# A nanobody against quinol monooxygenase YgiN

The target is quinol monooxygenase YgiN from Paracidovorax valerianellae.

Target sequence: MPLPMTMTAAHVLISFTARPEAATTFQALMAQVRHDLPAVPGCRSVRVFTQHDDPCKVTLLETWASVAAHQAHIAQVVSSGAWDALAAHLSEAPESRYLNEMAD

Starting nanobody, numbered sequentially along the chain: QVQLVESGGGLVQTGGSLRLSCAASGRTSDISAIGWFRQAPGKEREFVSSIYWSSGIAFYANSVKGRFTISRDNAKNTVYLQMNSLKAEDTAVYYCAALLLEPITLNRASNYEYWGQGTQVTVSS

The predicted pose of the binder on its target:
Amino acid sequence: MPLPMTMTAAHVLISFTARPEAATTFQALMAQVRHDLPAVPGCRSVRVFTQHDDPCKVTLLETWASVAAHQAHIAQVVSSGAWDALAAHLSEAPESRYLNEMAD
Amino acid sequence: QVQLVESGGGLVQTGGSLRLSCAASGRTSDISAIGWFRQAPGKEREFVSSIYWSSGIAFYANSVKGRFTISRDNAKNTVYLQMNSLKAEDTAVYYCAALLLEPITLNRASNYEYWGQGTQVTVSS
């Protein structure tokens, strides 16, 4: 039996800044993402946050089975055209970071 | 394989303008975005601007918003950076770079796979 290719869970912090005139529409899009993402293969969880004092800012904290699973999802989002549709709402380049959870 | 060639750098007075070009060749169908980065002596390389290859949606660092404009010429596979109202702080080597496949974190240089050789921009008082 091959050694399990242990795929360390990937925690991803993703930040978006919508154009002011698109903020309400973008939050609705992000609510749909929150609803749909858990069904994507390899997605373990998603939490979506709006910034208290800025309705243009949305942050996601996602956990995936692996970096590879997350990257496969991003490739599907790009190939479907959904990424371009999402990016049209933005006033700043989106940012993401893979994070390691600190142990107790 | 993507090759990137910058041009248009030079010496300019404060308040002047320059237009940089980034000509892309090779397997350009894989490009998600072109970014411009700059590095001044003694400083880390910093994000300037980026543009999505297919949609033309563009983003800018706060330090250049309103002064710099990035654009793409569909016929020439070339991205331009129009730099107006130049300041001494804009003095740097400017690099264009290609981000393949992954369309996020356009402001992080480590995400860009292919880089040009750089072109010097010097803004004198």
């Amino acid at each position: 039996m091959p050694l399990p290719m242990t795929m360390t869970a990937a925690h991803v912090l993703i930040s978006f800044t919508a154009r002011p005139e698109a903020a309400t529409t973008f939050q609705a899009l992000m609510a749909q993402v929150r609803h749909d993402l858990p069904a994507v293969p390899g997605c373990r969880s998603v939490r979506v946050f709006t910034q208290h004092d800025d309705p243009c800012k949305v942050t996601l904290l996602e956990t995936w089975a692996s970096v590879a699973a997350h990257q496969a999802h991003i490739a599907q989002v790009v190939s479907s055209g959904a990424w371009d549709a999402l990016a049209a709402h933005l006033s700043e380049a989106p940012e993401s970071r893979y994070l390691n959870e600190m142990a107790d | 394989q993507v090759q990137l060639v910058e041009s248009g750098g030079g010496l300019v007075q404060t308040g002047g303008s320059l237009r940089l070009s980034c000509a892309a060749s090779g397997r350009t169908s894989d490009i998600s975005a072109i970014g411009w980065f700059r590095q001044a002596p003694g400083k880390e390389r910093e994000f300037v601007s980026s543009i999505y290859w297919s949609s033309g949606i563009a983003f800018y660092a706060n330090s250049v918003k309103g002064r710099f404009t990035i654009s793409r010429d569909n016929a020439k596979n070339t991205v331009y950076l129009q730099m107006n109202s130049l300041k001494a702080e804009d003095t740097a080597v400017y690099y264009c770079a290609a981000l393949l496949l992954e369309p996020i974190t356009l402001n992080r240089a480590s995400n860009y796979e292919y880089w040009g050789q750089g072109t010097q921009v010097t803004v004198s008082s």

All structures here are computed, as is every verdict on whether a mutation strengthens, weakens or preserves binding; none is measured.

## Nonpolar contacts of CDR2 and CDR3

Q: The starting design is the first incumbent, or best design so far. Would you expect F59Q to loosen its hold on the target?

A: Yes, the predicted hold loosens. The binder's Phe59, in CDR2, lies against the target loop from Leu90 to Pro94. Glutamine replaces a flat, nonpolar ring with a flexible, polar side chain, probably a poorer cover for that loop. The variant cannot be placed reliably, so its contacts are unknown.

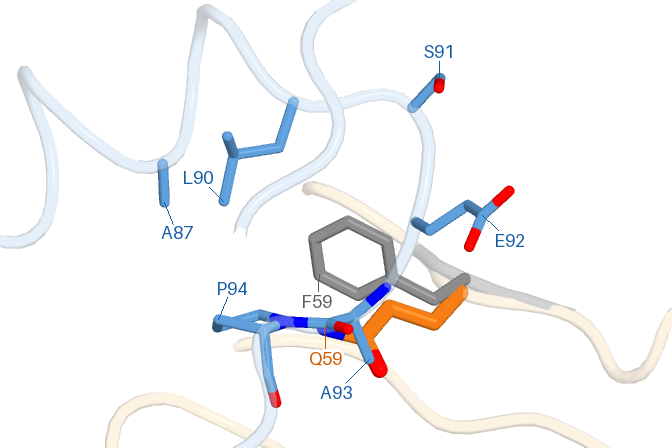
F59Q overlaid on the earlier pose beside Leu90 to Pro94, with the old side chain gray, the new one orange and target residues blue. In every panel, a dashed line is a polar contact in that particular model; the text counts only contacts that most of the models share.

Q: How should Y52G + F59L + P103T rank against the incumbent?

A: Below it in predicted binding. The binder's Tyr52 touches and hydrogen-bonds to the target's Trp83, while Pro103 in CDR3 meets the helical residues Ile74, Val78 and Trp83. The variant gives up these rings along with Phe59 and has no dependable pose. No single mutation can be blamed.

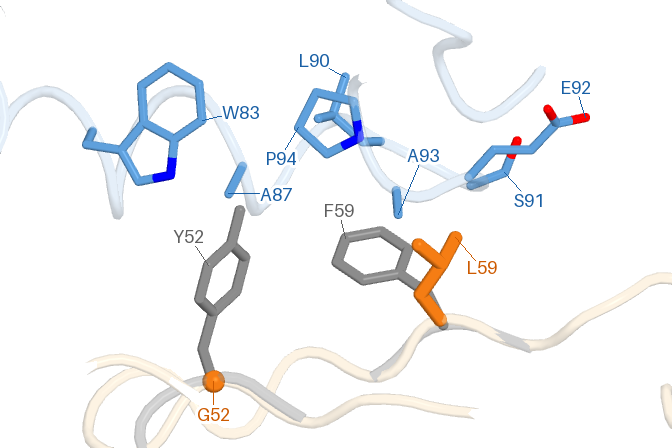
Y52G and F59L overlaid on the earlier pose, near the target's Trp83, Ala87 and Leu90 to Pro94.

Q: Tighter or looser binding after I104K?

A: Looser, by prediction. The binder's Ile104 rests against the target's Trp83, Pro94 and Ser96. Burying lysine's charge in this largely nonpolar spot would probably be costly, though the variant's placement is too uncertain to confirm that.

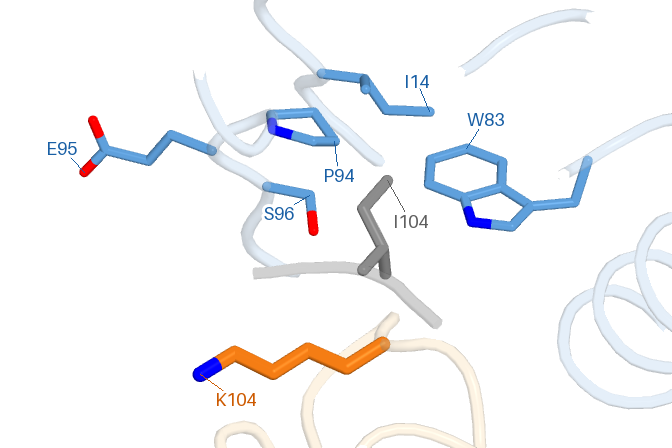
I104K with the target's Ile14, Trp83 and Pro94 to Ser96.

Q: Would you expect F59N to weaken the hold?

A: Yes, it is computed to weaken. Asparagine is polar like glutamine and shorter still, so it seems ill suited to covering Leu90 to Pro94 on the target. Again no trustworthy pose emerges.

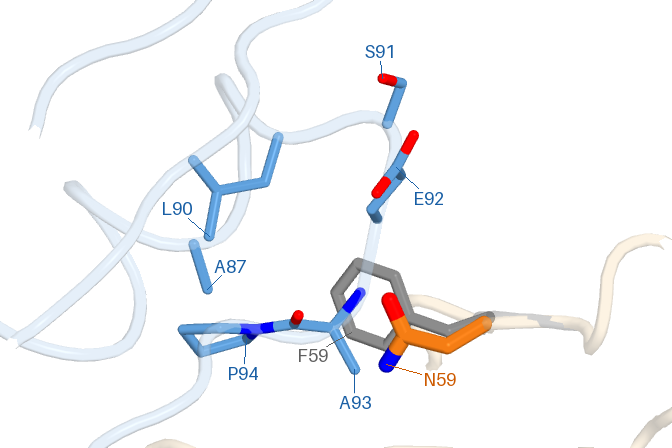
F59N overlaid on the earlier pose, by the target's Ala87 and Leu90 to Pro94.

Q: Where should P103W rank against the incumbent?

A: Below it in modelled binding. Tryptophan is hydrophobic enough for the target's Ile74, Val78 and Trp83, but it is much bulkier than proline and removes a restraint on the CDR3 backbone. Either could matter, and the uncertain pose cannot distinguish them.

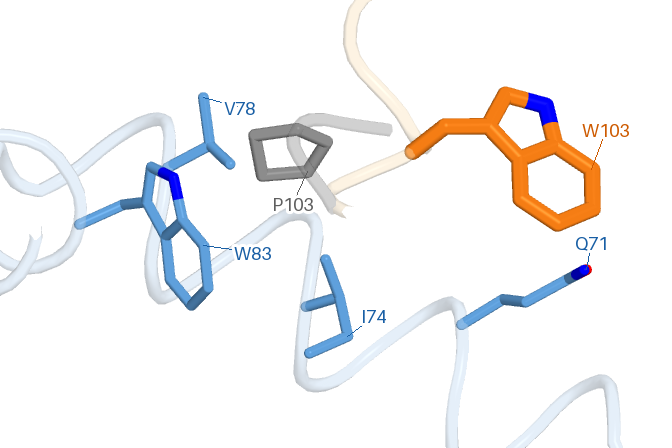
P103W overlaid on the earlier pose, facing the target's Ile74, Val78 and Trp83.

Q: Tighter or looser after P103R?

A: Looser, in the prediction. Arginine offers a long, charged side chain to the nonpolar patch that proline touches. That is a plausible mismatch, but the variant settles into no clear position.

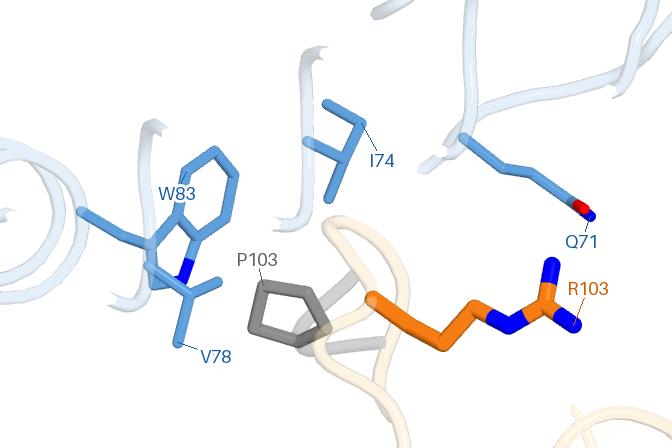
P103R overlaid on the earlier pose, near the target's Gln71, Ile74, Val78 and Trp83.

Q: Would you expect P103Y + I104T + A109P to loosen the hold?

A: Yes, the modelled hold loosens. Two neighboring CDR3 residues that touch the target's Trp83 change together, with position 104 becoming smaller and more polar. Ala109 makes no lasting contact, but proline there could reshape the loop. With three mutations and no reliable pose, the cause stays open.

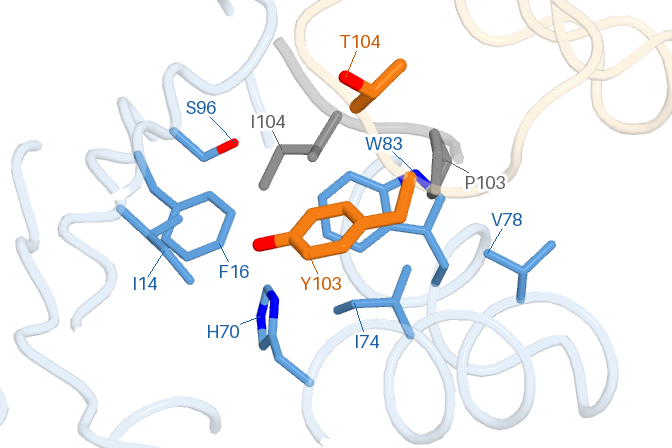
P103Y and I104T among the target's Ile14, Phe16, Ile74, Val78 and Trp83.

Q: How should F59L + E102P + R108S rank?

A: Below the incumbent in predicted binding. Besides losing the Phe59 ring, the binder loses Glu102, which only grazes the target's Gln71 and Ile74, and Arg108, which hydrogen-bonds to the Ser96 backbone. Removing Arg108 could ease repulsion from the target's Arg97, but any such relief is insufficient. This pose is also unresolved, and the starting design remains the incumbent.

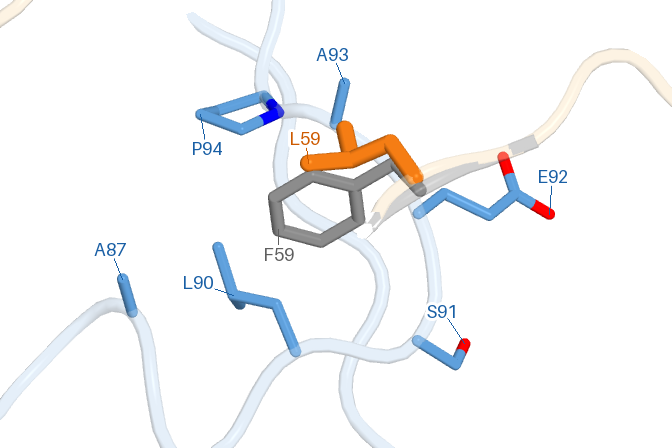
F59L overlaid on the earlier pose, alongside the target's Leu90 to Pro94.

## CDR3 along the target strand

Q: Tighter or looser after T105N?

A: Much tighter, by prediction. The binder's Thr105 touches the target's Glu95 and hydrogen-bonds to both the backbone and side chain of Ser96. Asn105 keeps these interactions, fits against Ser96 and adds a backbone-to-backbone hydrogen bond with Pro94. The binder's Asn107 also gains contact with Ala93. Asparagine lacks threonine's branch beside the backbone, which may let CDR3 align more closely with the strand. T105N joins the incumbent.

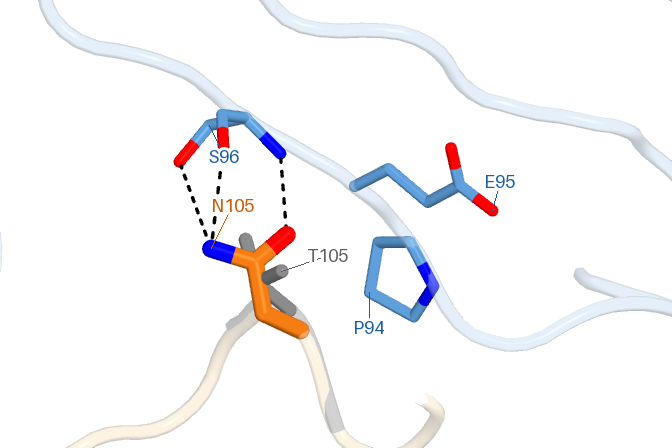
T105N beside the target's Pro94, Glu95 and Ser96.

Q: Would you expect I104Y to loosen the new incumbent's hold?

A: No, it is predicted to tighten it. Tyr104 retains isoleucine's contacts with the target's Trp83 and Pro94 to Ser96 and extends to Ile14, Phe16 and Ile74. The binder's Ser55 also meets Asp84.

There are costs: Pro103 loses a backbone hydrogen bond to Trp83, Asn105 its bond to the Ser96 side chain, and Asn107 its close packing with Glu95. Filling the hydrophobic pocket apparently outweighs them. I104Y is carried forward.

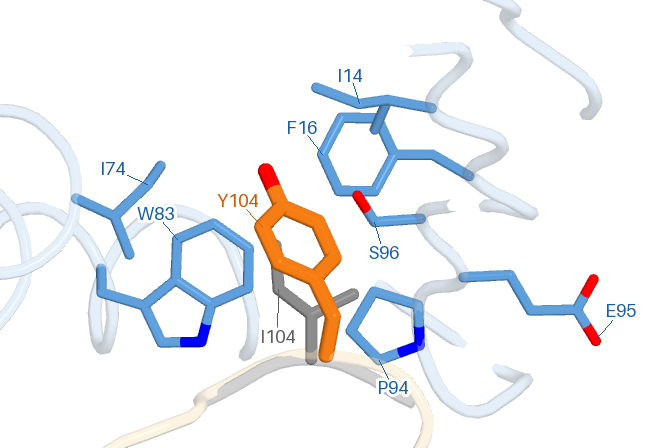
I104Y with the target's Ile14, Phe16, Ile74, Trp83 and Pro94 to Ser96.

Q: Where should N107R rank against the incumbent?

A: About level in computed binding. The binder's Asn107 touches the target's Ala93 and hydrogen-bonds to Glu95. Arginine keeps the Ala93 contact but loses the bond, and forms no salt bridge despite its complementary charge. That hydrogen bond therefore seems dispensable. The incumbent keeps Asn107.

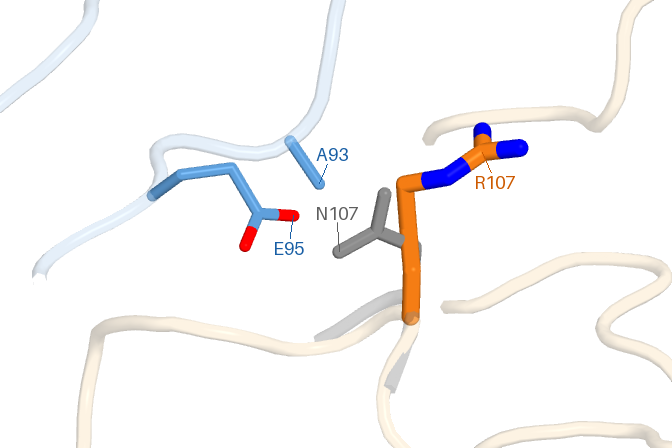
N107R near the target's Ala93 and Glu95.

## Ring side chains of CDR2 and CDR3

Q: Tighter or looser after F59L on its own?

A: Far looser, by prediction. Where phenylalanine covers the target's Leu90 to Pro94, leucine merely brushes Ala93. CDR3 suffers too: Tyr104 loses contact with Glu95, and Asn107 loses both Ala93 and Glu95. Hydrophobicity alone seems insufficient at position 59, where the ring's broad face may also steady neighboring contacts.

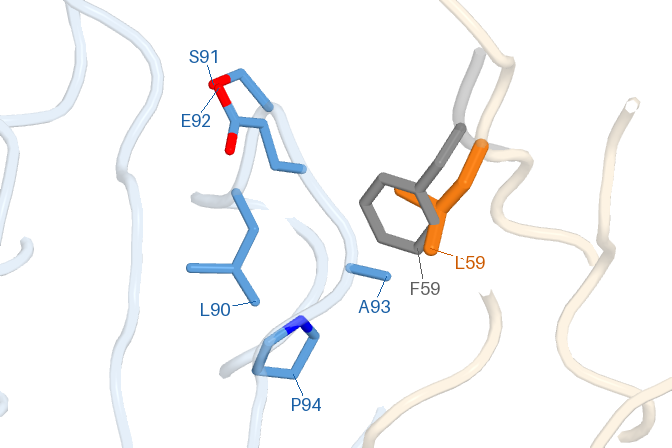
F59L beside the target loop from Leu90 to Pro94.

Q: Would you expect Y52V to loosen the hold?

A: Yes, greatly, in the model. In the incumbent, Tyr52 touches the target's Trp83 and Ala87 and hydrogen-bonds to Trp83. Valine, short and without a hydroxyl, retains only the nonpolar contact with Trp83. The binder's Phe59 also slips off Pro94, and a new hydrogen bond from Ser54 to Asp84 does not compensate. Tyrosine's reach and its hydroxyl may both matter.

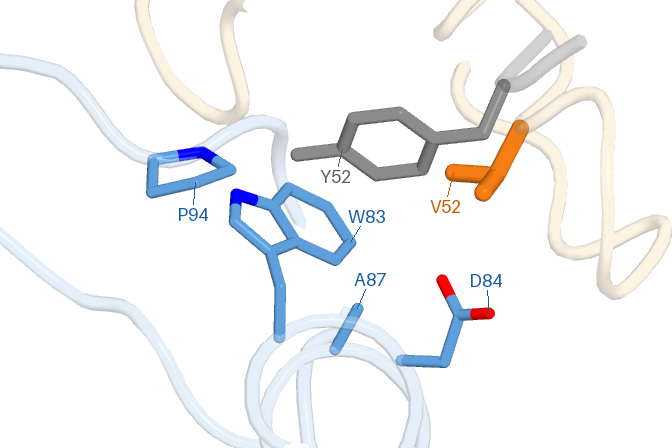
Y52V with the target's Trp83, Asp84, Ala87 and Pro94.

Q: How should S29F + P103Y + Y104D rank?

A: Below the incumbent in predicted binding. Position 29, in CDR1, makes no lasting contact before or after. Tyr103 touches the target's Val78 and Trp83 and gains a backbone hydrogen bond to Trp83, but misses Ile74. Asp104 touches Pro94 and bonds to Ser96, abandoning the pocket around Ile14 and Phe16.

The binder's Leu106 gains Ala93, while Tyr52, Phe59 and Asn107 lose packing with Trp83, Pro94 and Ala93, respectively. Emptying the pocket is a likely cause, although this round does not isolate it.

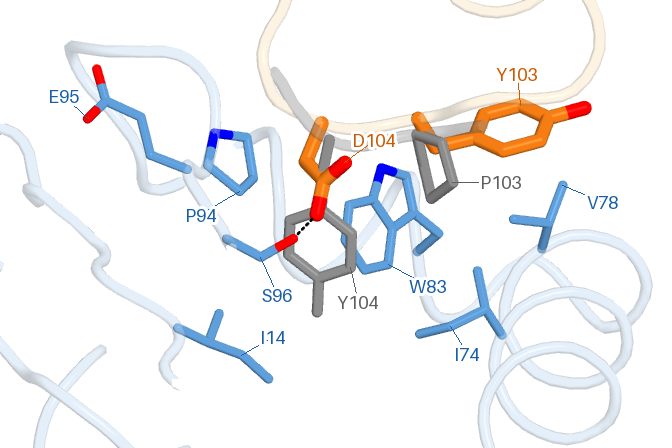
P103Y and Y104D near the target's Ile14, Ile74, Val78, Trp83 and Pro94 to Ser96.

Q: Tighter or looser after F59W?

A: Far looser, according to the prediction. Tryptophan still covers the target's Ser91 to Pro94, reaches Ala87 and hydrogen-bonds to the Glu92 backbone. However, it loses Leu90, while the binder's Tyr104 loses Phe16 and Asn107 loses Ala93. The larger ring may nudge CDR3 out of place, so position 59 appears to need a particular size and shape.

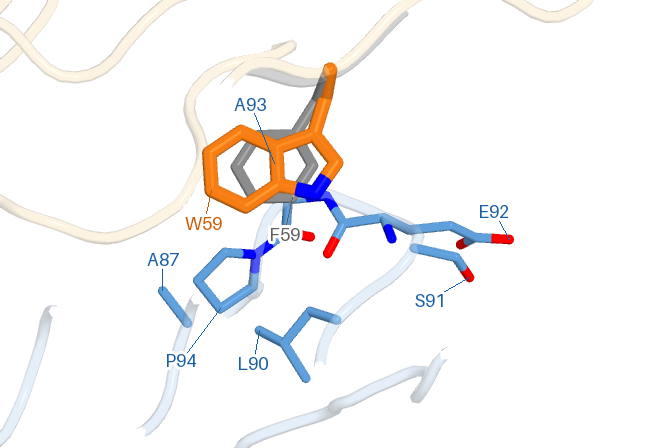
F59W against the target's Ala87 and Leu90 to Pro94.

Q: Would you expect L101Y + P103Y + E113D to loosen the hold?

A: No, the computed hold tightens. Tyr103 meets the same target residues as proline: Ile74, Val78 and Trp83. Tyr101 grazes Gln71, where leucine had no lasting contact, and position 113 has no stable contact in either form. These contacts do little to explain the gain, and no mutation can take sole credit. P103Y also appears in two weaker variants, both with a small polar residue at 104, so its effect may depend on its neighbor. All three mutations are kept.

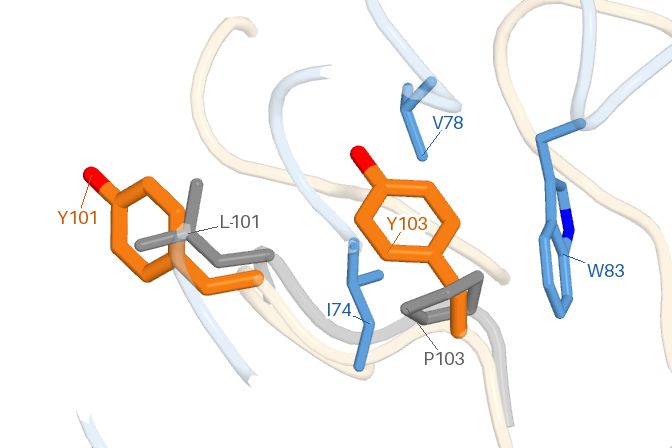
L101Y and P103Y with the target's Ile74, Val78 and Trp83.

## What the target wants from a binder

The best design overall carries L101Y + P103Y + I104Y + T105N + E113D. Its predicted binding is far better than the starting design's, and its interface is modelled with confidence.

Final sequence: QVQLVESGGGLVQTGGSLRLSCAASGRTSDISAIGWFRQAPGKEREFVSSIYWSSGIAFYANSVKGRFTISRDNAKNTVYLQMNSLKAEDTAVYYCAALLYEYYNLNRASNYDYWGQGTQVTVSS

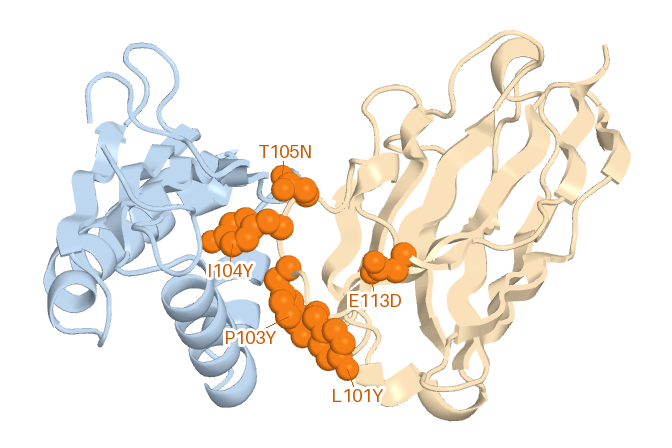
The whole final complex, with the target pale blue, the binder pale orange and the side chains that differ from the start as orange spheres.

In CDR2, the predictions favor Tyr52 against the target's Trp83 and Ala87, and Phe59 across Leu90 to Pro94. Ser55 and Ile57 add contacts along the helix from Asp84 to Ala88, though neither is varied here.

In CDR3, they favor tyrosine at 104 to fill the pocket lined by the target's Ile14, Phe16, Ile74 and Trp83, and asparagine at 105 for hydrogen bonds to the Pro94 and Ser96 backbone. Position 103 accommodates proline or, in the final combination, tyrosine against Ile74, Val78 and Trp83. Position 107 tolerates asparagine or arginine. The binder's Arg108 forms a salt bridge with Glu95 in the final model but remains near the like-charged Arg97.

The predictions argue against shortening Tyr52, swapping Phe59 for a polar, smaller or larger side chain, placing charge at 103 or 104, and using tryptophan at 103, at least in the starting loop.